Side-chain changes in a minibinder against a DUF1122 domain-containing protein

The site on this DUF1122 domain-containing protein, from an Actinomycetes bacterium, poses a mixed chemical problem. Its strands expose aromatic and aliphatic side chains among charged ones, and the surrounding loops are rich in arginine. A binder has to cover the nonpolar surface while leaving nearby polar groups with either a partner or access to water.

Target sequence: MRFLERRPGRAAGEARVVIADDRGAPVAHGLWFSGRPGRGLRPWADLVVTDHAVIADVVSELGPGGSIMVAYGGDETERALRRRVPPPATPLGLVLLEAGCRWFKDWYYPEGGREGGTKLQGTIPLDASRRVRAEAALAEEIDRFLEASPRPEDRGRARAALEILGRAGQRR

Starting sequence of the 76-residue minibinder: SLEDEIIELKNMLASLDLDDKKAVKKLFKKYKKFMKKVKRMEKNADKSPEDAAALKEYGRDINALPFFMDLVKDEL

Co-folded model of the target and the binder:
């Protein structure tokens, strides 16, 4: 991935970005907040992403403690979230989980009173202790979801999420 | 203006020292006041084309602020 554009936004630390894949095709755009070292906020990105393959690179660039918000809507991720599928077991949430996100929040604004719509947030653990606790909590939530006999497609992604969490927990 | 308030909140976030408890408290107070203003504008949007237009124009910026505030909470 590389930045095709990275222009100052209206606020300090804010940049307007256009992100390309390795072929130079634009695959994401939005806002990037560089954060502040020490006891300041970690980097943060608010993106419209047209090719989810770039998300792993974005998460890597943000680093530990960073957060990514990705717009969703009119798709299987939205439908799964409305069925109360745990975020990491949705199509977009599974990509965020595989990329290293361990906290998820669904920002749902369906009424359209404010532009910006609906976003899924993923947050990268700051350190190993936070990662281990977050992984245990996610696994427990997904196990409870699986006990409720969900749809076959939701079960498949939920099991894939558990596999990622198990594999990550063995890496020390 | 709505834009100026958003920029001010973002600037406070960008310069925030999480160990400066007075700065953190000031940020949350200003954020809560701003969000109350946004809620009043949302309730008045069908009677005020100006409020509806401002909410539409700055909706992405407004929707990003809660994410920033959650990040601050998580680091306290």
């Amino acid at each position: 991935m590389r930045f095709l554009e990275r222009r100052p936004g209206r606020a300090a630390g804010e940049a307007r970005v256009v992100i390309a894949d390795d072929r130079g095709a634009p695959v994401a755009h939005g806002l990037w907040f560089s954060g502040r070292p020490g006891r300041g906020l970690r980097p943060w990105a608010d993106l419209v992403v047209t090719d989810h393959a770039v998300i792993a690179d974005v998460v890597s660039e943000l680093g530990p403690g960073g957060s990514i918000m990705v717009a969703y809507g009119g798709d299987e991720t939205e439908r799964a979230l409305r069925r109360r599928v745990p975020p990491p077991a949705t199509p977009l949430g599974l990509v965020l989980l595989e990329a290293g996100c361990r906290w998820f929040k669904d920002w749902y604004y369906p009424e359209g009173g404010r532009e910006g719509g609906t976003k899924l947030q993923g947050t990268i653990p700051l350190d190993a202790s936070r990662r281990v606790r977050a992984e245990a909590a996610l696994a427990e939530e997904i196990d409870r979801f699986l006990e409720a006999s969900p749809r076959p497609e939701d079960r498949g992604r939920a099991r894939a999420a558990l596999e990622i969490l198990g594999r990550a927990g063995q890496r020390r | 203006s709505l834009e100026d308030e958003i920029i001010e909140l973002k600037n406070m976030l960008a310069s925030l020292d999480l160990d400066d408890k007075k700065a953190v408290k000031k940020l949350f107070k200003k954020y809560k006041k701003f969000m109350k203003k946004v809620k009043r504008m949302e309730k008045n949007a069908d009677k005020s084309p100006e409020d509806a237009a401002a909410l539409k124009e700055y909706g992405r910026d407004i929707n990003a602020l809660p994410f920033f505030m959650d990040l601050v909470k998580d680091e306290l």

All structures and effects described here are computed, not measured. At the start, binder helix 3 lies across target F33, W44, M69 and W107. Helix 1 meets target R10 to E14, and the loop after it meets target R36 and R39. Each round makes a change to the reference, meaning the best design so far.

Round 1. The change F68A, in helix 3, is predicted to stabilize binding. Binder F68 rests against target F33 and W44, whereas A68 only grazes target L41 and W44. Reduced contact does not itself explain a gain. The ring may be too bulky to let the helix settle, and a new contact between binder D61 and target R10 is consistent with a small shift. F68A enters the reference.

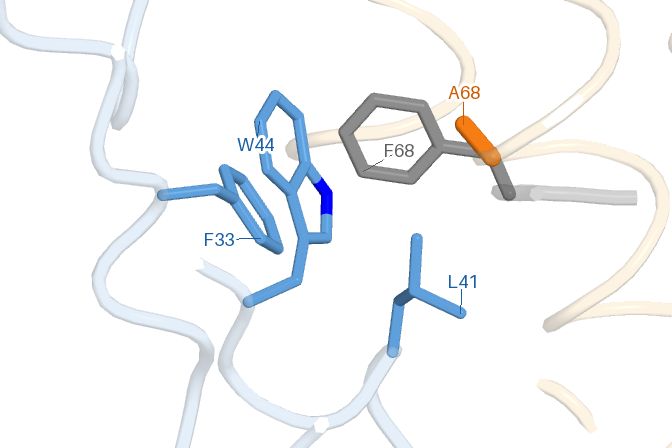
F68A with target F33, L41 and W44; in close-ups the old side chain is gray, the new one orange and target residues blue. Here and below, any dashes link polar atoms that lie close in one sampled model; some don't hold up in repeat predictions, and the text doesn't count them.

Round 2. Between the reference and the R60K variant, neither is predicted to be the better binder. In helix 3, R60 lies against target L31, while K60 lies against target E115, and binder L55 gains contact with target R114. The positive charge is conserved, and the exchange of partners appears to be an even one. R60 stays.

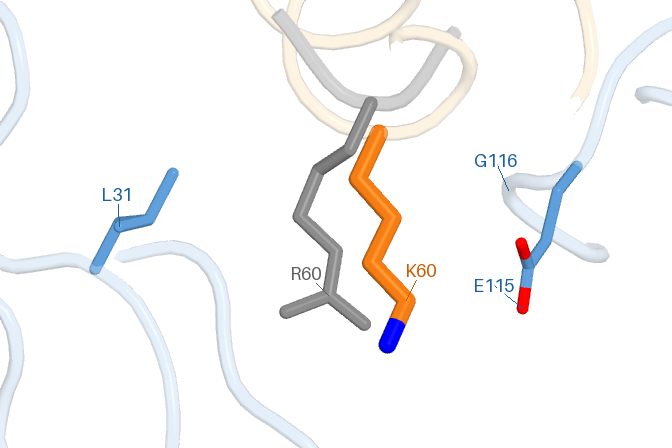
R60K with target L31, E115 and G116.

Round 3. Built from the reference, the L55F variant is modelled as neither stronger nor weaker. Binder L55, in helix 3, skims target G113 and R114. The larger ring makes fuller contact with that arginine, and binder N63 gains a hydrogen bond to the backbone of target G116. These additions bring no evident benefit, and the change is dropped.

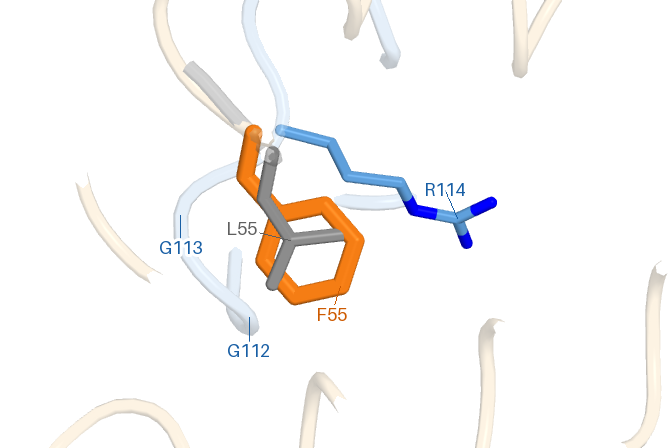
L55F with target G112, G113 and R114, the old binder superposed on the new pose.

Round 4. Variant A64V is predicted to enhance affinity. In the reference, A64 of helix 3 has no persistent contact with the target, while valine reaches target L31, W44 and D46. Its added methyl groups probably fill space over the strands that alanine leaves empty. A64V is carried forward with F68A.

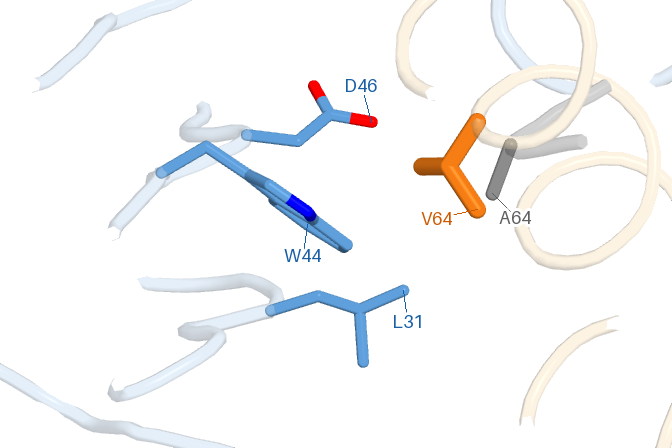
A64V with target L31, W44 and D46.

Round 5. Carrying A52G, the design is expected to bind much as the reference does. Binder A52, in helix 3, has no lasting target partner, and glycine merely brushes target G113. Glycine generally destabilizes helices, but no cost to predicted binding appears at this peripheral position. A52 is retained.

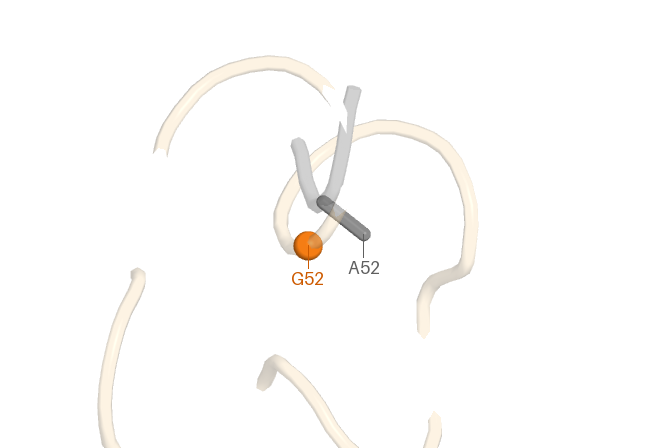
A52G, with no target residue near enough to be drawn.

Round 6. The change L13E is predicted to destabilize binding. Binder L13, in helix 1, sits against target L41, which glutamate hardly reaches. The likely cost is the loss of a nonpolar pairing, together with a carboxylate placed near a side chain that cannot compensate its charge. L13 stays.

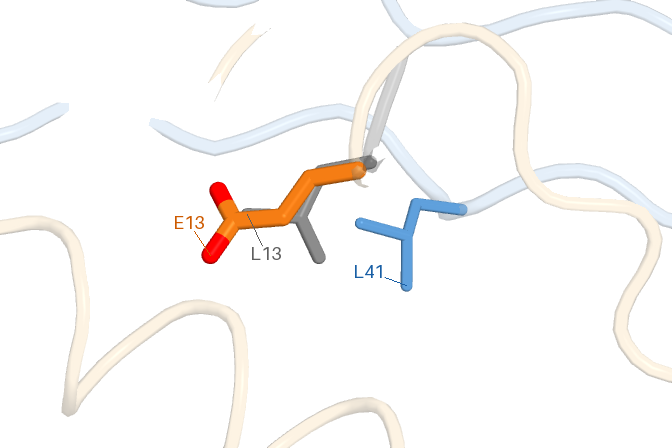
L13E with target L41.

Round 7. Of the reference and the L16Y variant, the better predicted binder is the reference, by a wide margin. The backbone of binder L16, in the loop, hydrogen-bonds to target R36. Tyrosine instead leans on target L41. Binder L18 loses both its backbone hydrogen bond and its packing with target R39, and binder A14 leaves target A12, although binder N63 gains contact with target G117. Accommodating the ring seems to pull the loop out of register, and the change is discarded.

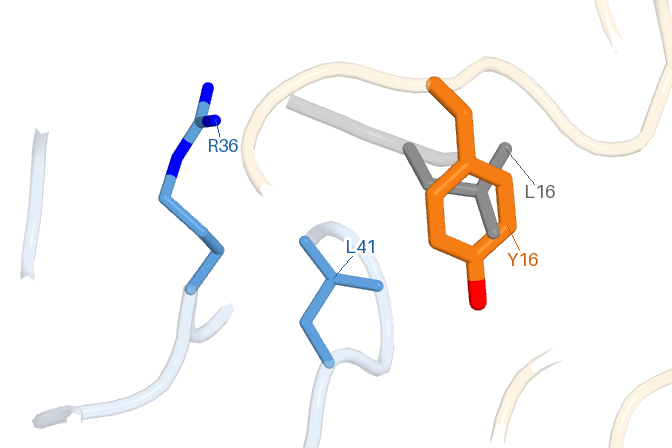
L16Y with target R36 and L41.

Round 8. The D61E variant is modelled as a weaker binder than the reference. Binder D61, in helix 3, forms salt bridges with target R10 and R16, despite lying near the like charge of target E14. Glutamate still touches target R10 but no longer forms a salt bridge with it, while the bridge to target R16 and the nearby like charge remain. Binder V64 also loses contact with target D46. The extra methylene probably places the carboxylate less well between the arginines, and D61 is kept.

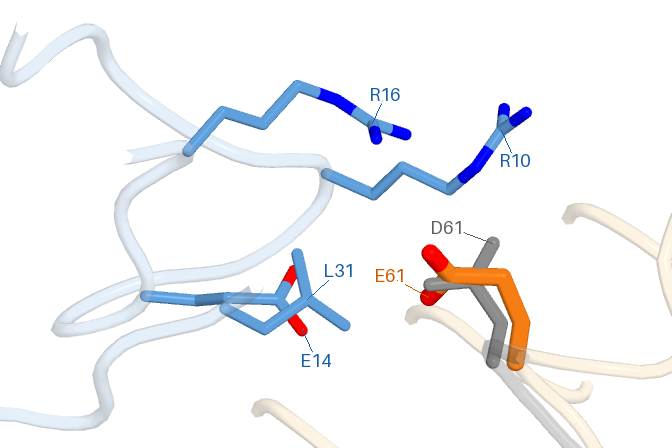
D61E with target R10, E14, R16 and L31.

Round 9. Variant I62G is predicted to preserve affinity. Binder I62, in helix 3, contacts target R114, and glycine has no stable partner. Binder M35 now meets that arginine, and binder Y58 hydrogen-bonds to its backbone. Target R10 exchanges packing with binder Y58 and D61 for a salt bridge with binder E57, and D61 moves clear of target E14. These shifts may offset one another. The reference is unchanged.

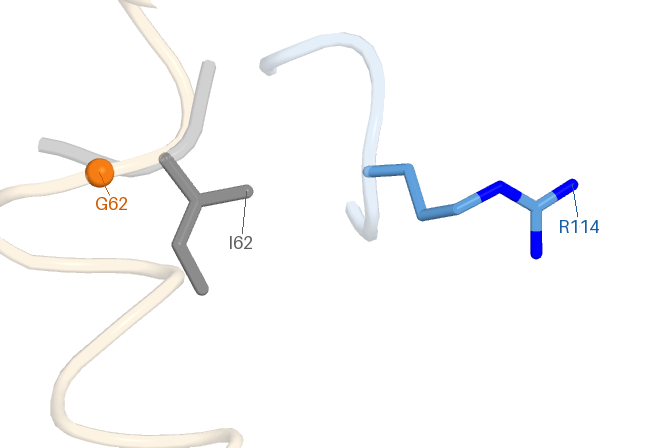
I62G with target R114.

Round 10. With N11S, the design is expected to bind about as well as the reference. Binder N11, in helix 1, contacts target A11 and hydrogen-bonds to the backbone of target A12, whereas the shorter serine only just reaches A11. Binder A14 also loses target A12, and binder D61 loses its salt bridge to target R16. These interactions appear dispensable in this setting, but the change is not adopted.

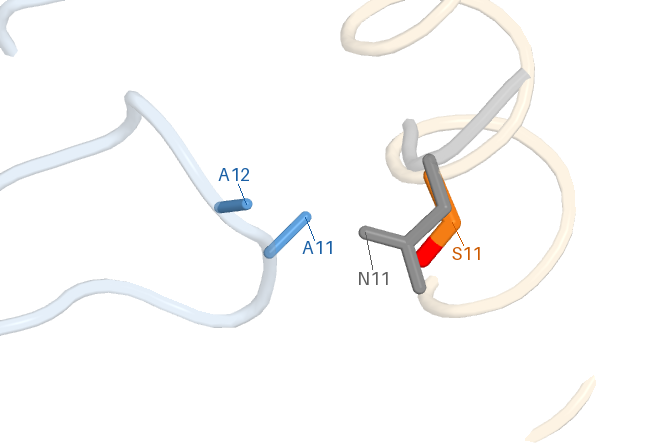
N11S with target A11 and A12.

Round 11. The change F67Y is computed to stabilize binding. Either ring, projecting from helix 3, lies against target W44, M69 and W107, but tyrosine contacts target D46 and K119 in place of target S67 and Q121. Binder V64 gains target F33, while binder D61 loses its salt bridge to target R16. A hydroxyl-bearing ring plausibly suits a nonpolar patch with a charged edge, although no hydrogen bond from it is evident. F67Y joins the reference.

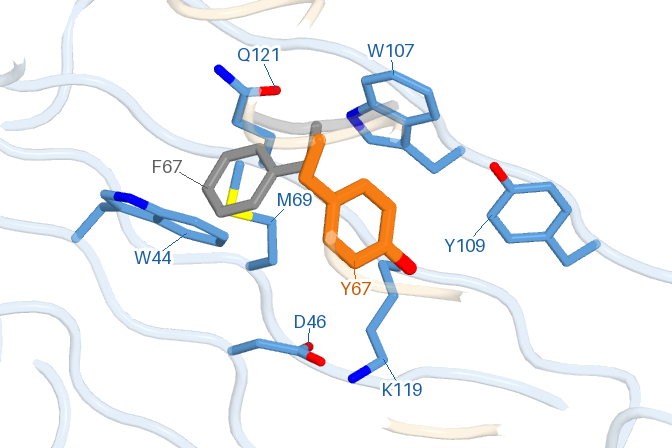
F67Y with target W44, D46, M69, W107, Y109, K119 and Q121.

Round 12. Between the reference and the V64Q variant, the prediction favors neither. Both side chains contact target F33, W44 and D46, and glutamine adds a hydrogen bond to that aspartate. The bond may only repay the cost of removing an amide from water. Filling this space thus seems to matter more than being strictly nonpolar. V64 stays.

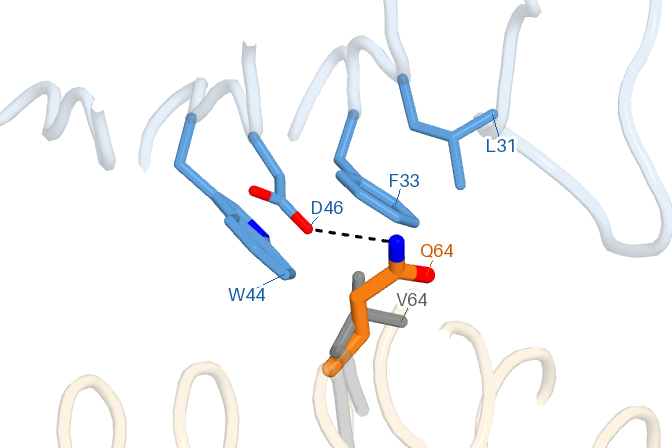
V64Q with target L31, F33, W44 and D46.

Round 13. The E57R variant is modelled as neither stronger nor weaker than the reference. Binder E57, in helix 3, makes only glancing contact with target R10, and arginine finds no consistent partner. Binder N11 gains contact with target A11, while binder D61 loses packing against target R10. The charge reversal is probably tolerated because the position is marginal to the interface. E57 is retained.

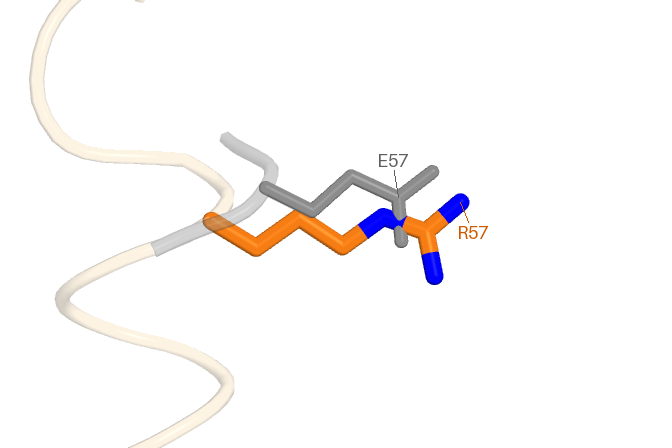
E57R, with no target residue close enough to be shown.

Round 14. Variant L16R is predicted to lower affinity sharply. The binder backbone at this position trades its hydrogen bond to target R36 for one to the backbone of target G40. Hydrogen bonds from binder S15 to target R36 and from binder L18 to target R39 also disappear, and binder A14 leaves target A12. Binder L71 gains contact with target L41. As with tyrosine, a larger, more polar residue appears to disturb a loop shape that leucine supports. L16 stays.

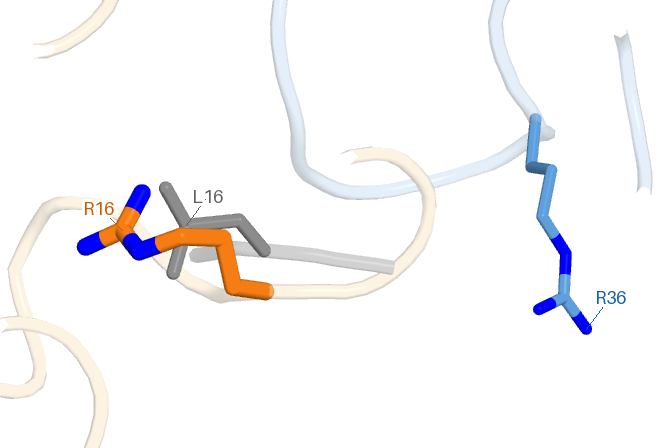
L16R with target R36.

Round 15. Carrying L18D, the design is expected to bind far more weakly than the reference. Binder L18 pairs backbone to backbone with target R39 and nestles against target R39 and G40. The variant cannot be placed reliably on the target, so its contacts offer no explanation. Loss of leucine packing may unseat the loop, even though an acid near arginines might look complementary. L18 is kept.

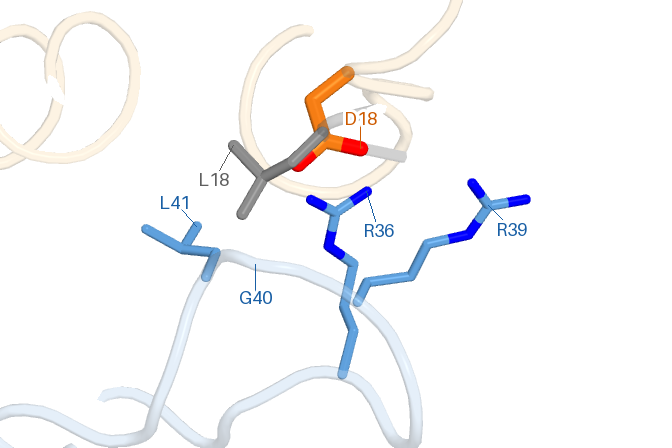
L18D with target R36, R39, G40 and L41.

The best design overall is A64V/F67Y/F68A. It is predicted to bind far better than the starting design, and its interface is modelled with confidence.

Final sequence: SLEDEIIELKNMLASLDLDDKKAVKKLFKKYKKFMKKVKRMEKNADKSPEDAAALKEYGRDINVLPYAMDLVKDEL

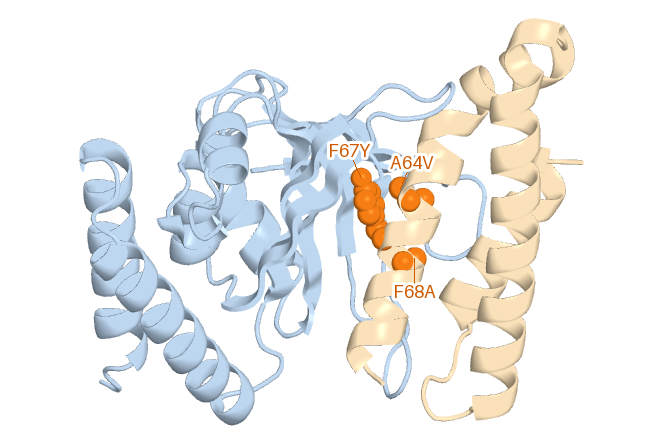
The final complex, with the target pale blue, the binder pale orange and the side chains that differ from the start as orange spheres.

The predictions favor a helix 3 fitted closely around target W44. This calls for a small residue such as alanine at binder position 68, a medium one such as valine or glutamine at 64, and tyrosine at 67, where nonpolar surface meets target D46 and K119. Aspartate is preferred to glutamate at binder position 61, beside target R10. Leucine is favored at binder position 13, and especially at 16 and 18, where the loop backbone bonds to target R36 and R39. Binder positions 11, 52, 55, 57, 60 and 62 each tolerate the one change tried, without gain. The predictions argue against a bulky ring at binder position 68, an acid at 13 or 18, and tyrosine or arginine at 16.